Engineer: The target is the DSP-PTPase phosphatase fused to NAD+ Kinase domain-containing protein from unclassified Gammaproteobacteria, possibly just one domain of it.

Target sequence: MFEEIKNFYRISDAIATAGQPTPEQFHDIKQEGFDVVINLARHDSPDAIEDEAAIVEGLNLDYVHIPVDFTAPALSDLKRFFATMDRYRFNNIFVHCACNWRVSAFIFLYQTVRCDVPVATSVRDLHAVWQPDETWLAFIDSILKHYNIDA

Starting minibinder sequence: QDFDLSEDIEELKRLKGPQDIYLAYFKISRKWVRLKSELSPDDPDAKRLDRQFAEVSEVFREFQARLARQR

Predicted starting complex, target first:
Amino acid sequence: MFEEIKNFYRISDAIATAGQPTPEQFHDIKQEGFDVVINLARHDSPDAIEDEAAIVEGLNLDYVHIPVDFTAPALSDLKRFFATMDRYRFNNIFVHCACNWRVSAFIFLYQTVRCDVPVATSVRDLHAVWQPDETWLAFIDSILKHYNIDA
Amino acid sequence: QDFDLSEDIEELKRLKGPQDIYLAYFKISRKWVRLKSELSPDDPDAKRLDRQFAEVSEVFREFQARLARQR
Repeated sequence: MFEEIKNFYRISDAIATAGQPTPEQFHDIKQEGFDVVINLARHDSPDAIEDEAAIVEGLNLDYVHIPVDFTAPALSDLKRFFATMDRYRFNNIFVHCACNWRVSAFIFLYQTVRCDVPVATSVRDLHAVWQPDETWLAFIDSILKHYNIDA
Repeated sequence: QDFDLSEDIEELKRLKGPQDIYLAYFKISRKWVRLKSELSPDDPDAKRLDRQFAEVSEVFREFQARLARQR
């Protein structure tokens, strides 16, 4: 079942997020009509799949790997993510990491900074997945300041 | 400079609307990080802020639990 992927959360008709899928679950992602898989996990993350790109591309899905250090998220990673999301804005996008923690924070920032989603709406989706730790709250705050977002 | 979340906790507890509660919790979370960034980790004010934010988190978790029970 598509919704049984680890820590699954659907953002919209076009965007779904989760933790690490199993190799078999990428077939479910394809069958649900997704066009691209974006992976924010590092290769040393829990349950990381060594040949994930080959599995995903073998299903005729696009694959983008933006490895984000959980202990030190960076603006440059976020900018790559923004550019990737903008590139695929007319497609169905599946975004994952190990536990959906990095992804939920990056999606929150994308919605708030790039899509003008009201903070009260985007923060609900973030907190449905987790309450970010001090490191990720500081990162989020620094990004909102960088883009002059009053929240 | 007040290193204190007491009033923020009281305001959070009084809010009724889900959208207001999500927004308030987020604002308090950011305030907590900003205030702590001005203090050394050993500062008694930093430790008090951490205890206060643990209470904020508990209030928010209670709200989320109520929401889940209604659906």

Analyst: All structures here are computed, so every effect on binding is a prediction rather than a measurement.

Engineer: Would the binder bind better or worse after S29D?

Analyst: Worse, the model predicts, so the starting sequence stays as the working design. S29, on the binder's second helix, rests against target L137. With aspartate, no reliable bound arrangement emerges, perhaps because a charge is costly beside that hydrophobic side chain.

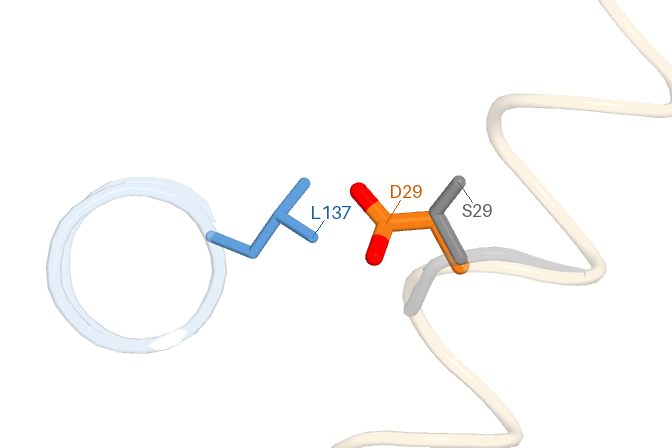
S29D laid onto the earlier design's pose near target L137, with the old side chain gray, the new one orange and target residues blue. These views use one predicted model apiece and draw its polar contacts as dashes; only those that persist from model to model count as bonds in the text.

Engineer: Does the L23V candidate lose affinity for the target?

Analyst: No, it gains predicted affinity and becomes the working design. On the second helix, leucine touches target V119, whereas valine meets A120. The shorter hydrophobic side chain may fit more comfortably, although binder Y25 loses its packing with target Q131, and binder F26 with V119.

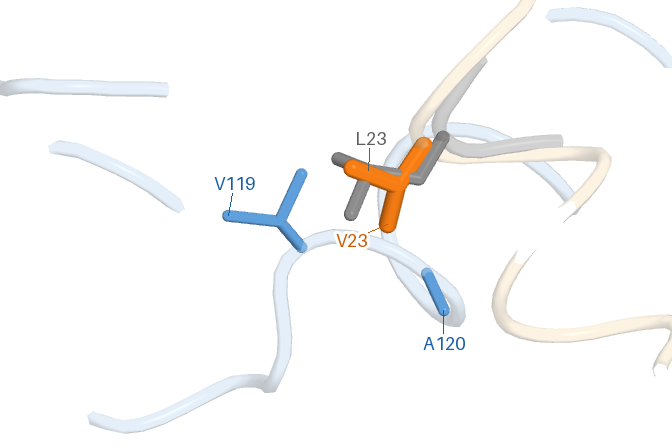
L23V beside target V119 and A120.

Engineer: Does K27L+R34M bind more tightly than the working design?

Analyst: No, far less tightly by prediction, so it is dropped. Both sites are on the second helix, where K27 touches target A151 and R34 forms a salt bridge with target D141, despite the like charge of nearby K145. The candidate has no dependable docking position. Losing the bridge could matter, but either mutation may be responsible.

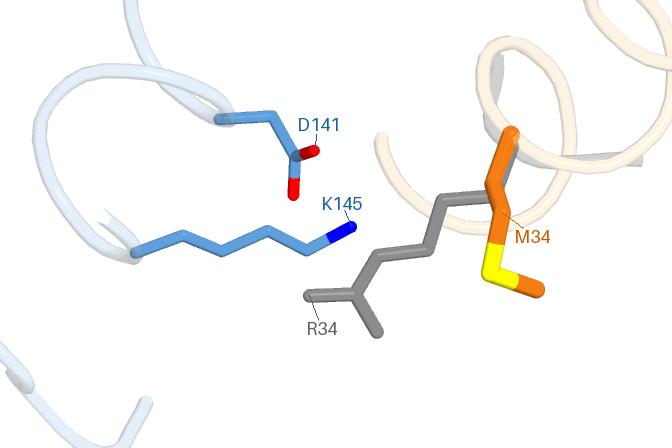
R34M near target D141 and K145.

Engineer: Rate K27M+V33A as a modification to binding.

Analyst: Very harmful, most likely, and we discard it. Binder K27 contacts target A151 and binder V33 sits against L137 and A138; afterwards the model cannot place the binder with confidence. Alanine may leave a hydrophobic gap, though both this pair and the previous one also remove K27.

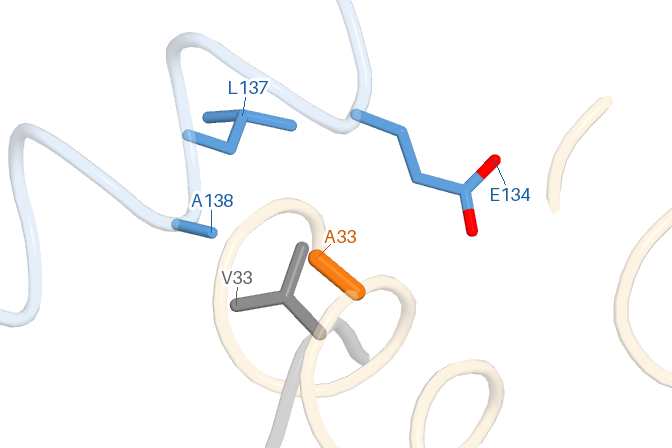
V33A near target E134, L137 and A138.

Engineer: In the model, does R30L+F53Y tighten or loosen the complex?

Analyst: It tightens the modelled complex greatly, and both mutations carry forward. On the second helix, R30 has a salt bridge to target D141, contact with L144 and a hydrogen bond to A151's backbone; leucine simply lies against D141. On the third helix, F53 has no lasting target contact, while tyrosine grazes L137.

Binder Y25 and F26 regain Q131 and V119, and V33 reaches target E134, though Q19 leaves A120. The helix may seat better, but neither mutation can take sole credit.

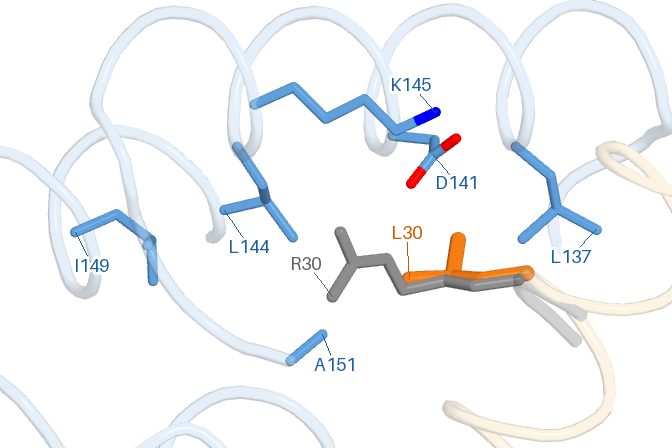
R30L among target L137, D141, L144, K145 and A151.

Engineer: Compared with the working design, has Y22F improved binding?

Analyst: No, predicted binding is on a par, so Y22 stays. This second-helix tyrosine leans on target R124. Phenylalanine keeps that contact and adds H127, while binder Q19 returns to A120. The hydroxyl seems dispensable.

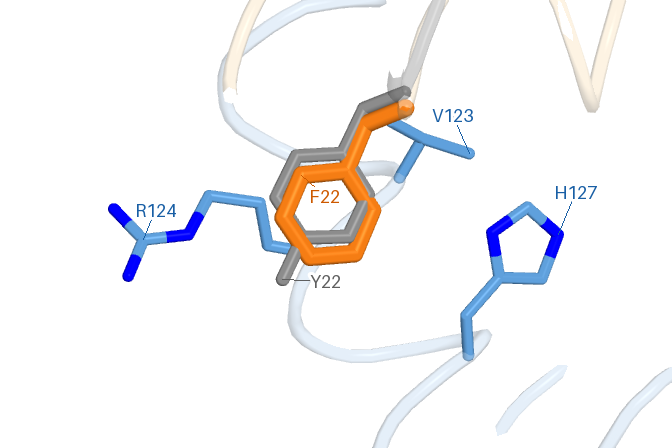
Y22F beside target V123, R124 and H127.

Engineer: Would binding be better or worse after Y53L?

Analyst: Neither, it should be similar, and we keep Y53. Leucine gives up tyrosine's faint touch on target L137, and binder V33 loses target E134. This suggests the earlier large gain does not require tyrosine here.

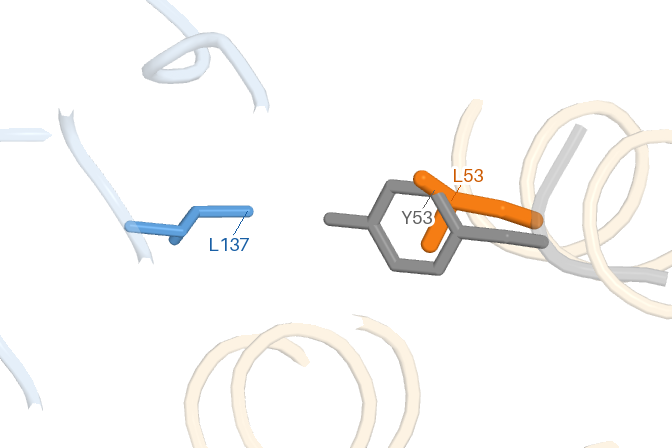
Y53L near target L137.

Engineer: Does Y22R cost affinity?

Analyst: No, predicted affinity is preserved, and the working design stands. Arginine lies against target R124 just as tyrosine does, despite their shared positive charge. Binder position 22 may mainly supply surface, which a ring or a long side chain can provide.

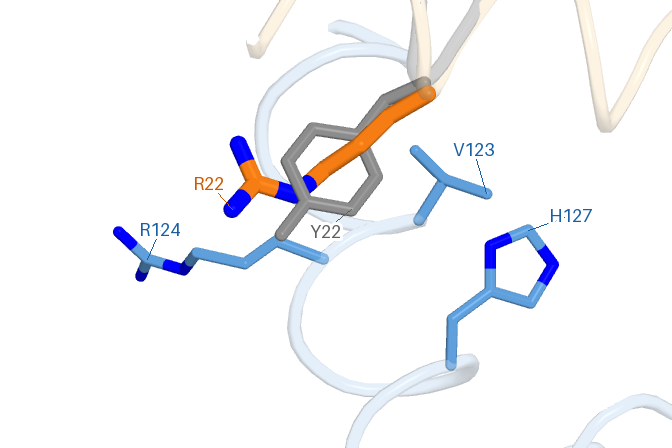
Y22R beside target V123, R124 and H127.

Engineer: Does Y25F+W32F bind more tightly than the working design?

Analyst: No, it is expected to bind about as tightly, so neither is adopted. On the second helix, F25 retains tyrosine's contacts with target H127 and Q131. F32 keeps tryptophan's contact with target E134 but loses L137, and binder D50 comes near the like-charged E134. Plain aromatic rings appear adequate at both sites.

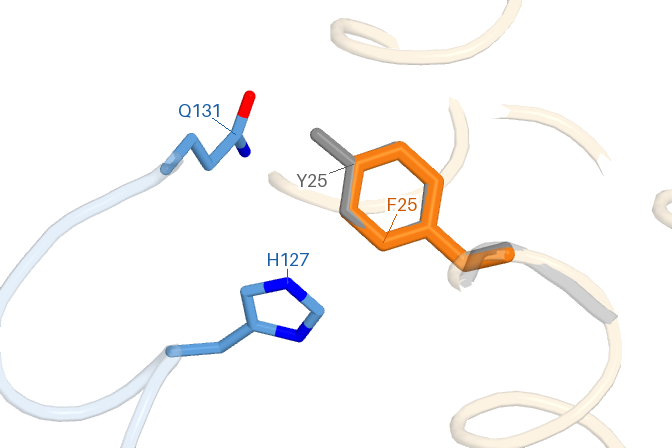
Y25F beside target H127 and Q131.

Engineer: How would you rate F26V+Y53F?

Analyst: Severely harmful in the prediction, so it is set aside. F26, on the second helix, reaches a hydrophobic patch of target F108, V119, V123, I140 and L144; valine reaches only V123. F53 loses tyrosine's light contact with L137. Binder F60 also leaves target H127, while Q19 gains A120. Since position 53 tolerates leucine, the underfilled patch is the likelier cause, though it isn't isolated.

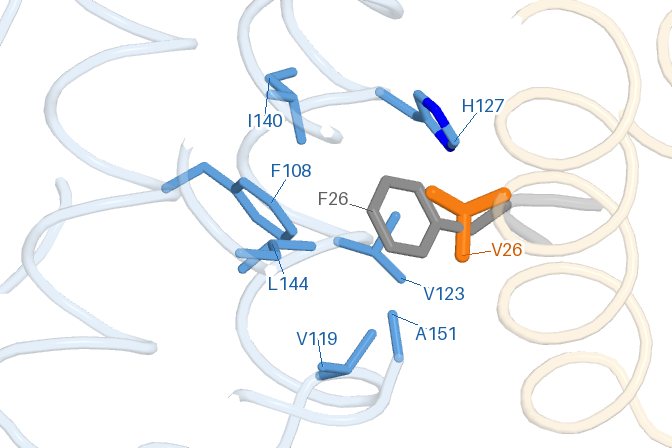
F26V among target F108, V119, V123, I140 and L144.

Engineer: Does Q19D+F26M tighten or loosen the modelled complex?

Analyst: It tightens it, giving a new working design. On the second helix, Q19 has no persistent contact, whereas aspartate touches target A120. Methionine keeps F108 and V123 from phenylalanine's patch but loses V119, I140 and L144. Unlike valine, it still reaches F108, which may matter. The contacts don't readily explain the gain or show which mutation supplies it.

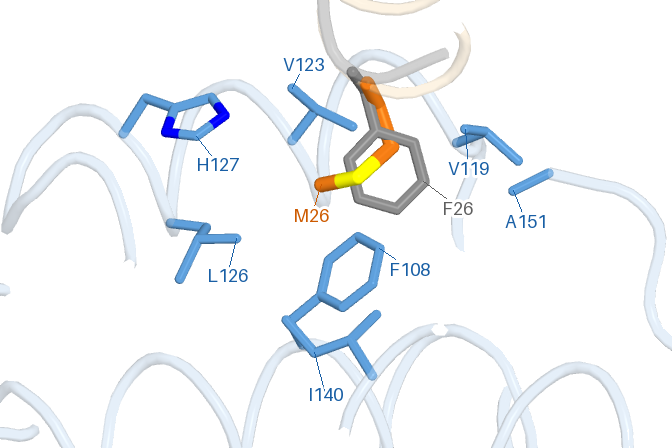
F26M among target F108, V119, V123 and I140.

Engineer: Has Y25H+K36T improved binding over the working design?

Analyst: No, predicted binding has declined, and we keep the old residues. Histidine holds target H127 but loses tyrosine's contact with Q131. Further along the second helix, K36's salt bridge to target E134 gives way to a glancing touch from neutral threonine. Binder R61 also loses its hydrogen bond to Q131. Either mutation could contribute.

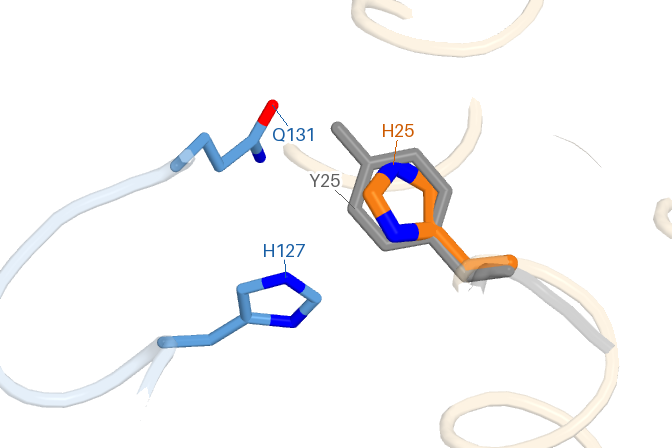
Y25H beside target H127 and Q131.

Engineer: Would the binder do better or worse with L30I+R61K?

Analyst: Neither, it should bind similarly, so nothing changes. Isoleucine keeps leucine's contact with target D141 and adds A151. On the third helix, lysine still touches target Q131 but lacks arginine's hydrogen bond. Both swaps conserve the chemistry and appear tolerated together.

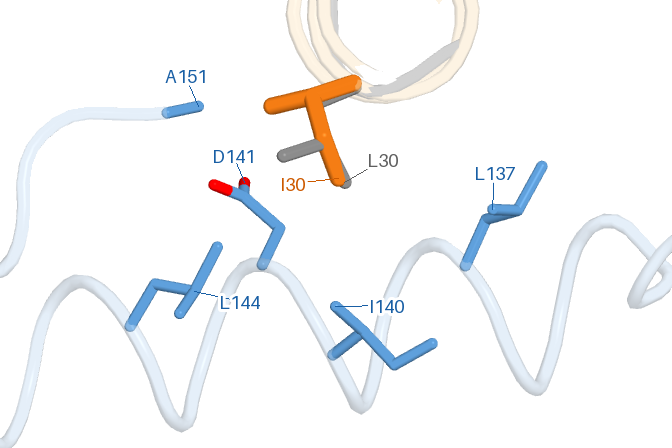
L30I among target D141, L144 and A151.

Engineer: Does the F60P candidate lose affinity?

Analyst: Yes, predicted affinity is lost, so F60 stays. Its ring, on the third helix, rests against target H127; proline makes no stable contact and may distort the helix. Binder R61 and Q64 lose their hydrogen bonds to Q131 and H127's backbone, and R34 loses its packing with D141. New links from binder D19, M26 and Y53 to target R124, I140 and Q131, respectively, evidently don't compensate.

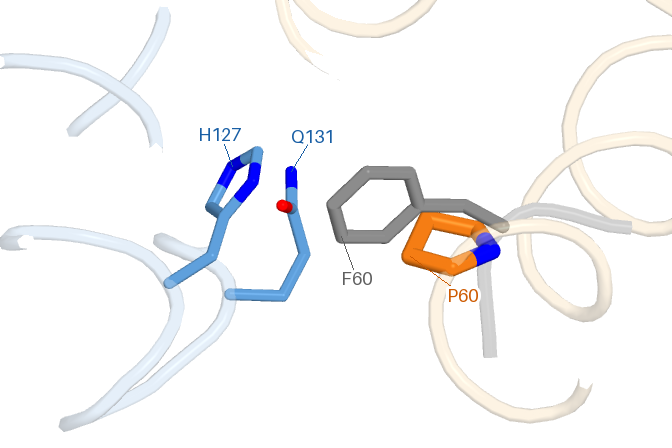
F60P near target H127 and Q131.

Engineer: Does F60L+Q64K bind more tightly than the working design?

Analyst: No, less tightly in the model, and it is not kept. Leucine still touches target H127 and adds Q131. One helical turn along, lysine preserves glutamine's hydrogen bond to H127's backbone, though binder R61 loses its bond to Q131. The contacts explain little here. An aromatic ring may suit H127 better, but Q64K could also be responsible.

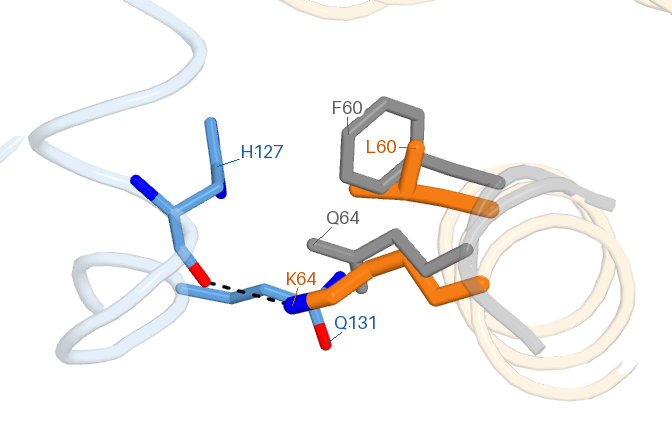
F60L+Q64K beside target H127 and Q131.

Engineer: Rate L30F as a change to binding.

Analyst: Harmful, most likely, so L30 remains. Leucine touches only target D141, while phenylalanine also reaches I140, L144 and A151. Binder D19 gains a salt bridge to R124, but R34 loses its packing with D141. Touching more of the target need not mean fitting better, and this site may prefer the compact shape of leucine or isoleucine.

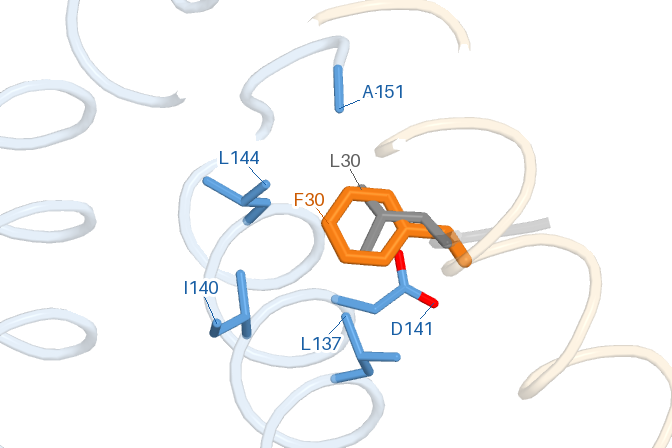
L30F among target I140, D141, L144 and A151.

Engineer: In the model, does R61L tighten or loosen the complex?

Analyst: Neither; modelled binding is about the same, and we retain R61. Leucine replaces the hydrogen bond to target Q131 with simple contact. As the lysine candidate also suggests, that bond seems to add little, so its loss probably doesn't explain the earlier declines.

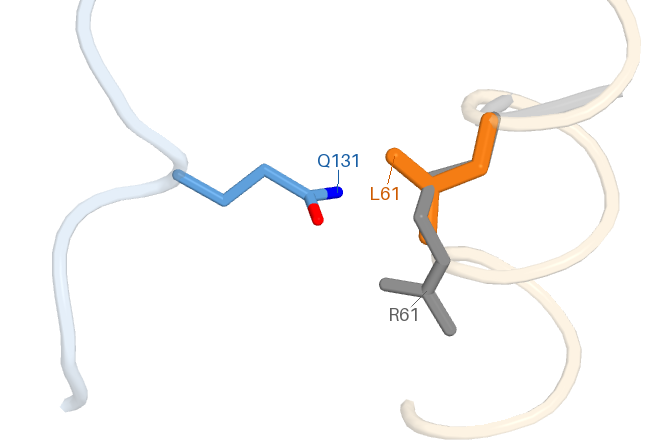
R61L beside target Q131.

Engineer: Does K36P+Q64M improve on the working design's binding?

Analyst: No, predicted binding falls sharply, and the pair is dropped. Proline removes binder K36's salt bridge to target E134 and may disrupt the second helix. Methionine only brushes target H127, lacking glutamine's hydrogen bond to its backbone. Binder V33 loses E134 too, and R61 its bond to Q131. The two mutations' effects can't be separated.

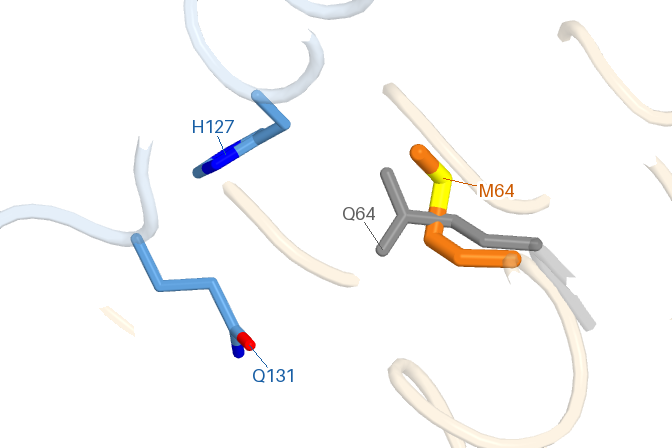
Q64M near target H127 and Q131.

Engineer: Would binding be better or worse after D19P+V33L?

Analyst: Much worse, the model predicts, so the working design stands. Binder D19 touches target A120, and V33 nestles against E134, L137 and A138. The candidate yields no trustworthy complex. Proline may alter the backbone, or leucine may fit poorly in valine's place. The earlier alanine candidate also suggests a size preference, but neither isolates position 33.

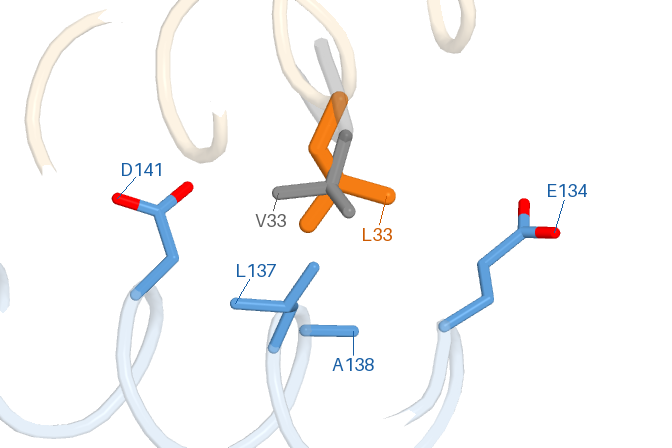
V33L near target E134, L137, A138 and D141.

Engineer: Which design comes out best overall?

Analyst: The one carrying Q19D+L23V+F26M+R30L+F53Y. It is predicted to bind far better than the start, with a confidently modelled interface.

Final sequence: QDFDLSEDIEELKRLKGPDDIYVAYMKISLKWVRLKSELSPDDPDAKRLDRQYAEVSEVFREFQARLARQR

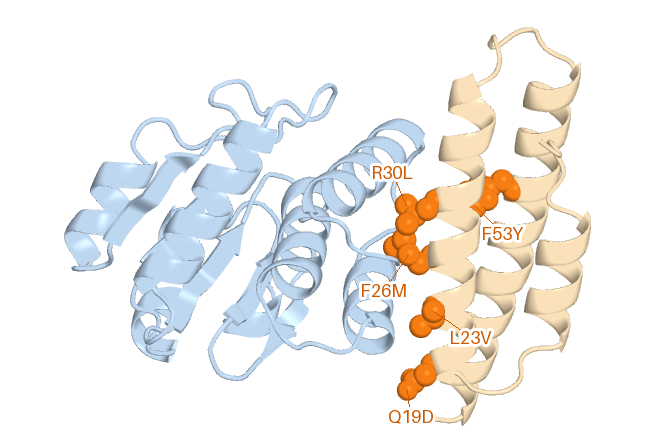
The whole final complex, with the target pale blue, the binder pale orange and side chains that differ from the start as orange spheres.

Engineer: What does this target want from a binder?

Analyst: The predictions favor a second helix with well-sized hydrophobic side chains. That means valine at binder position 23 by target V119 and A120, methionine or phenylalanine at 26 reaching F108 and V123, leucine or isoleucine at 30 against D141, and probably valine at 33 by L137 and A138. Small, uncharged S29 suits target L137, and aromatic rings at 25 and 32 cover H127 and E134.

They also favor keeping the salt bridges from binder R34 to target D141 and from K36 to E134, along with K27 by A151 and D19 by A120, though these are only changed in pairs. On the third helix, they favor F60 against target H127 and a hydrogen-bond donor at 64 for its backbone. Binder positions 22, 53 and 61 are more forgiving.

The predictions argue against aspartate at 29, phenylalanine at 30 and proline in the contacting helices. From paired mutations, they also caution against a short side chain at 26 or resizing 33.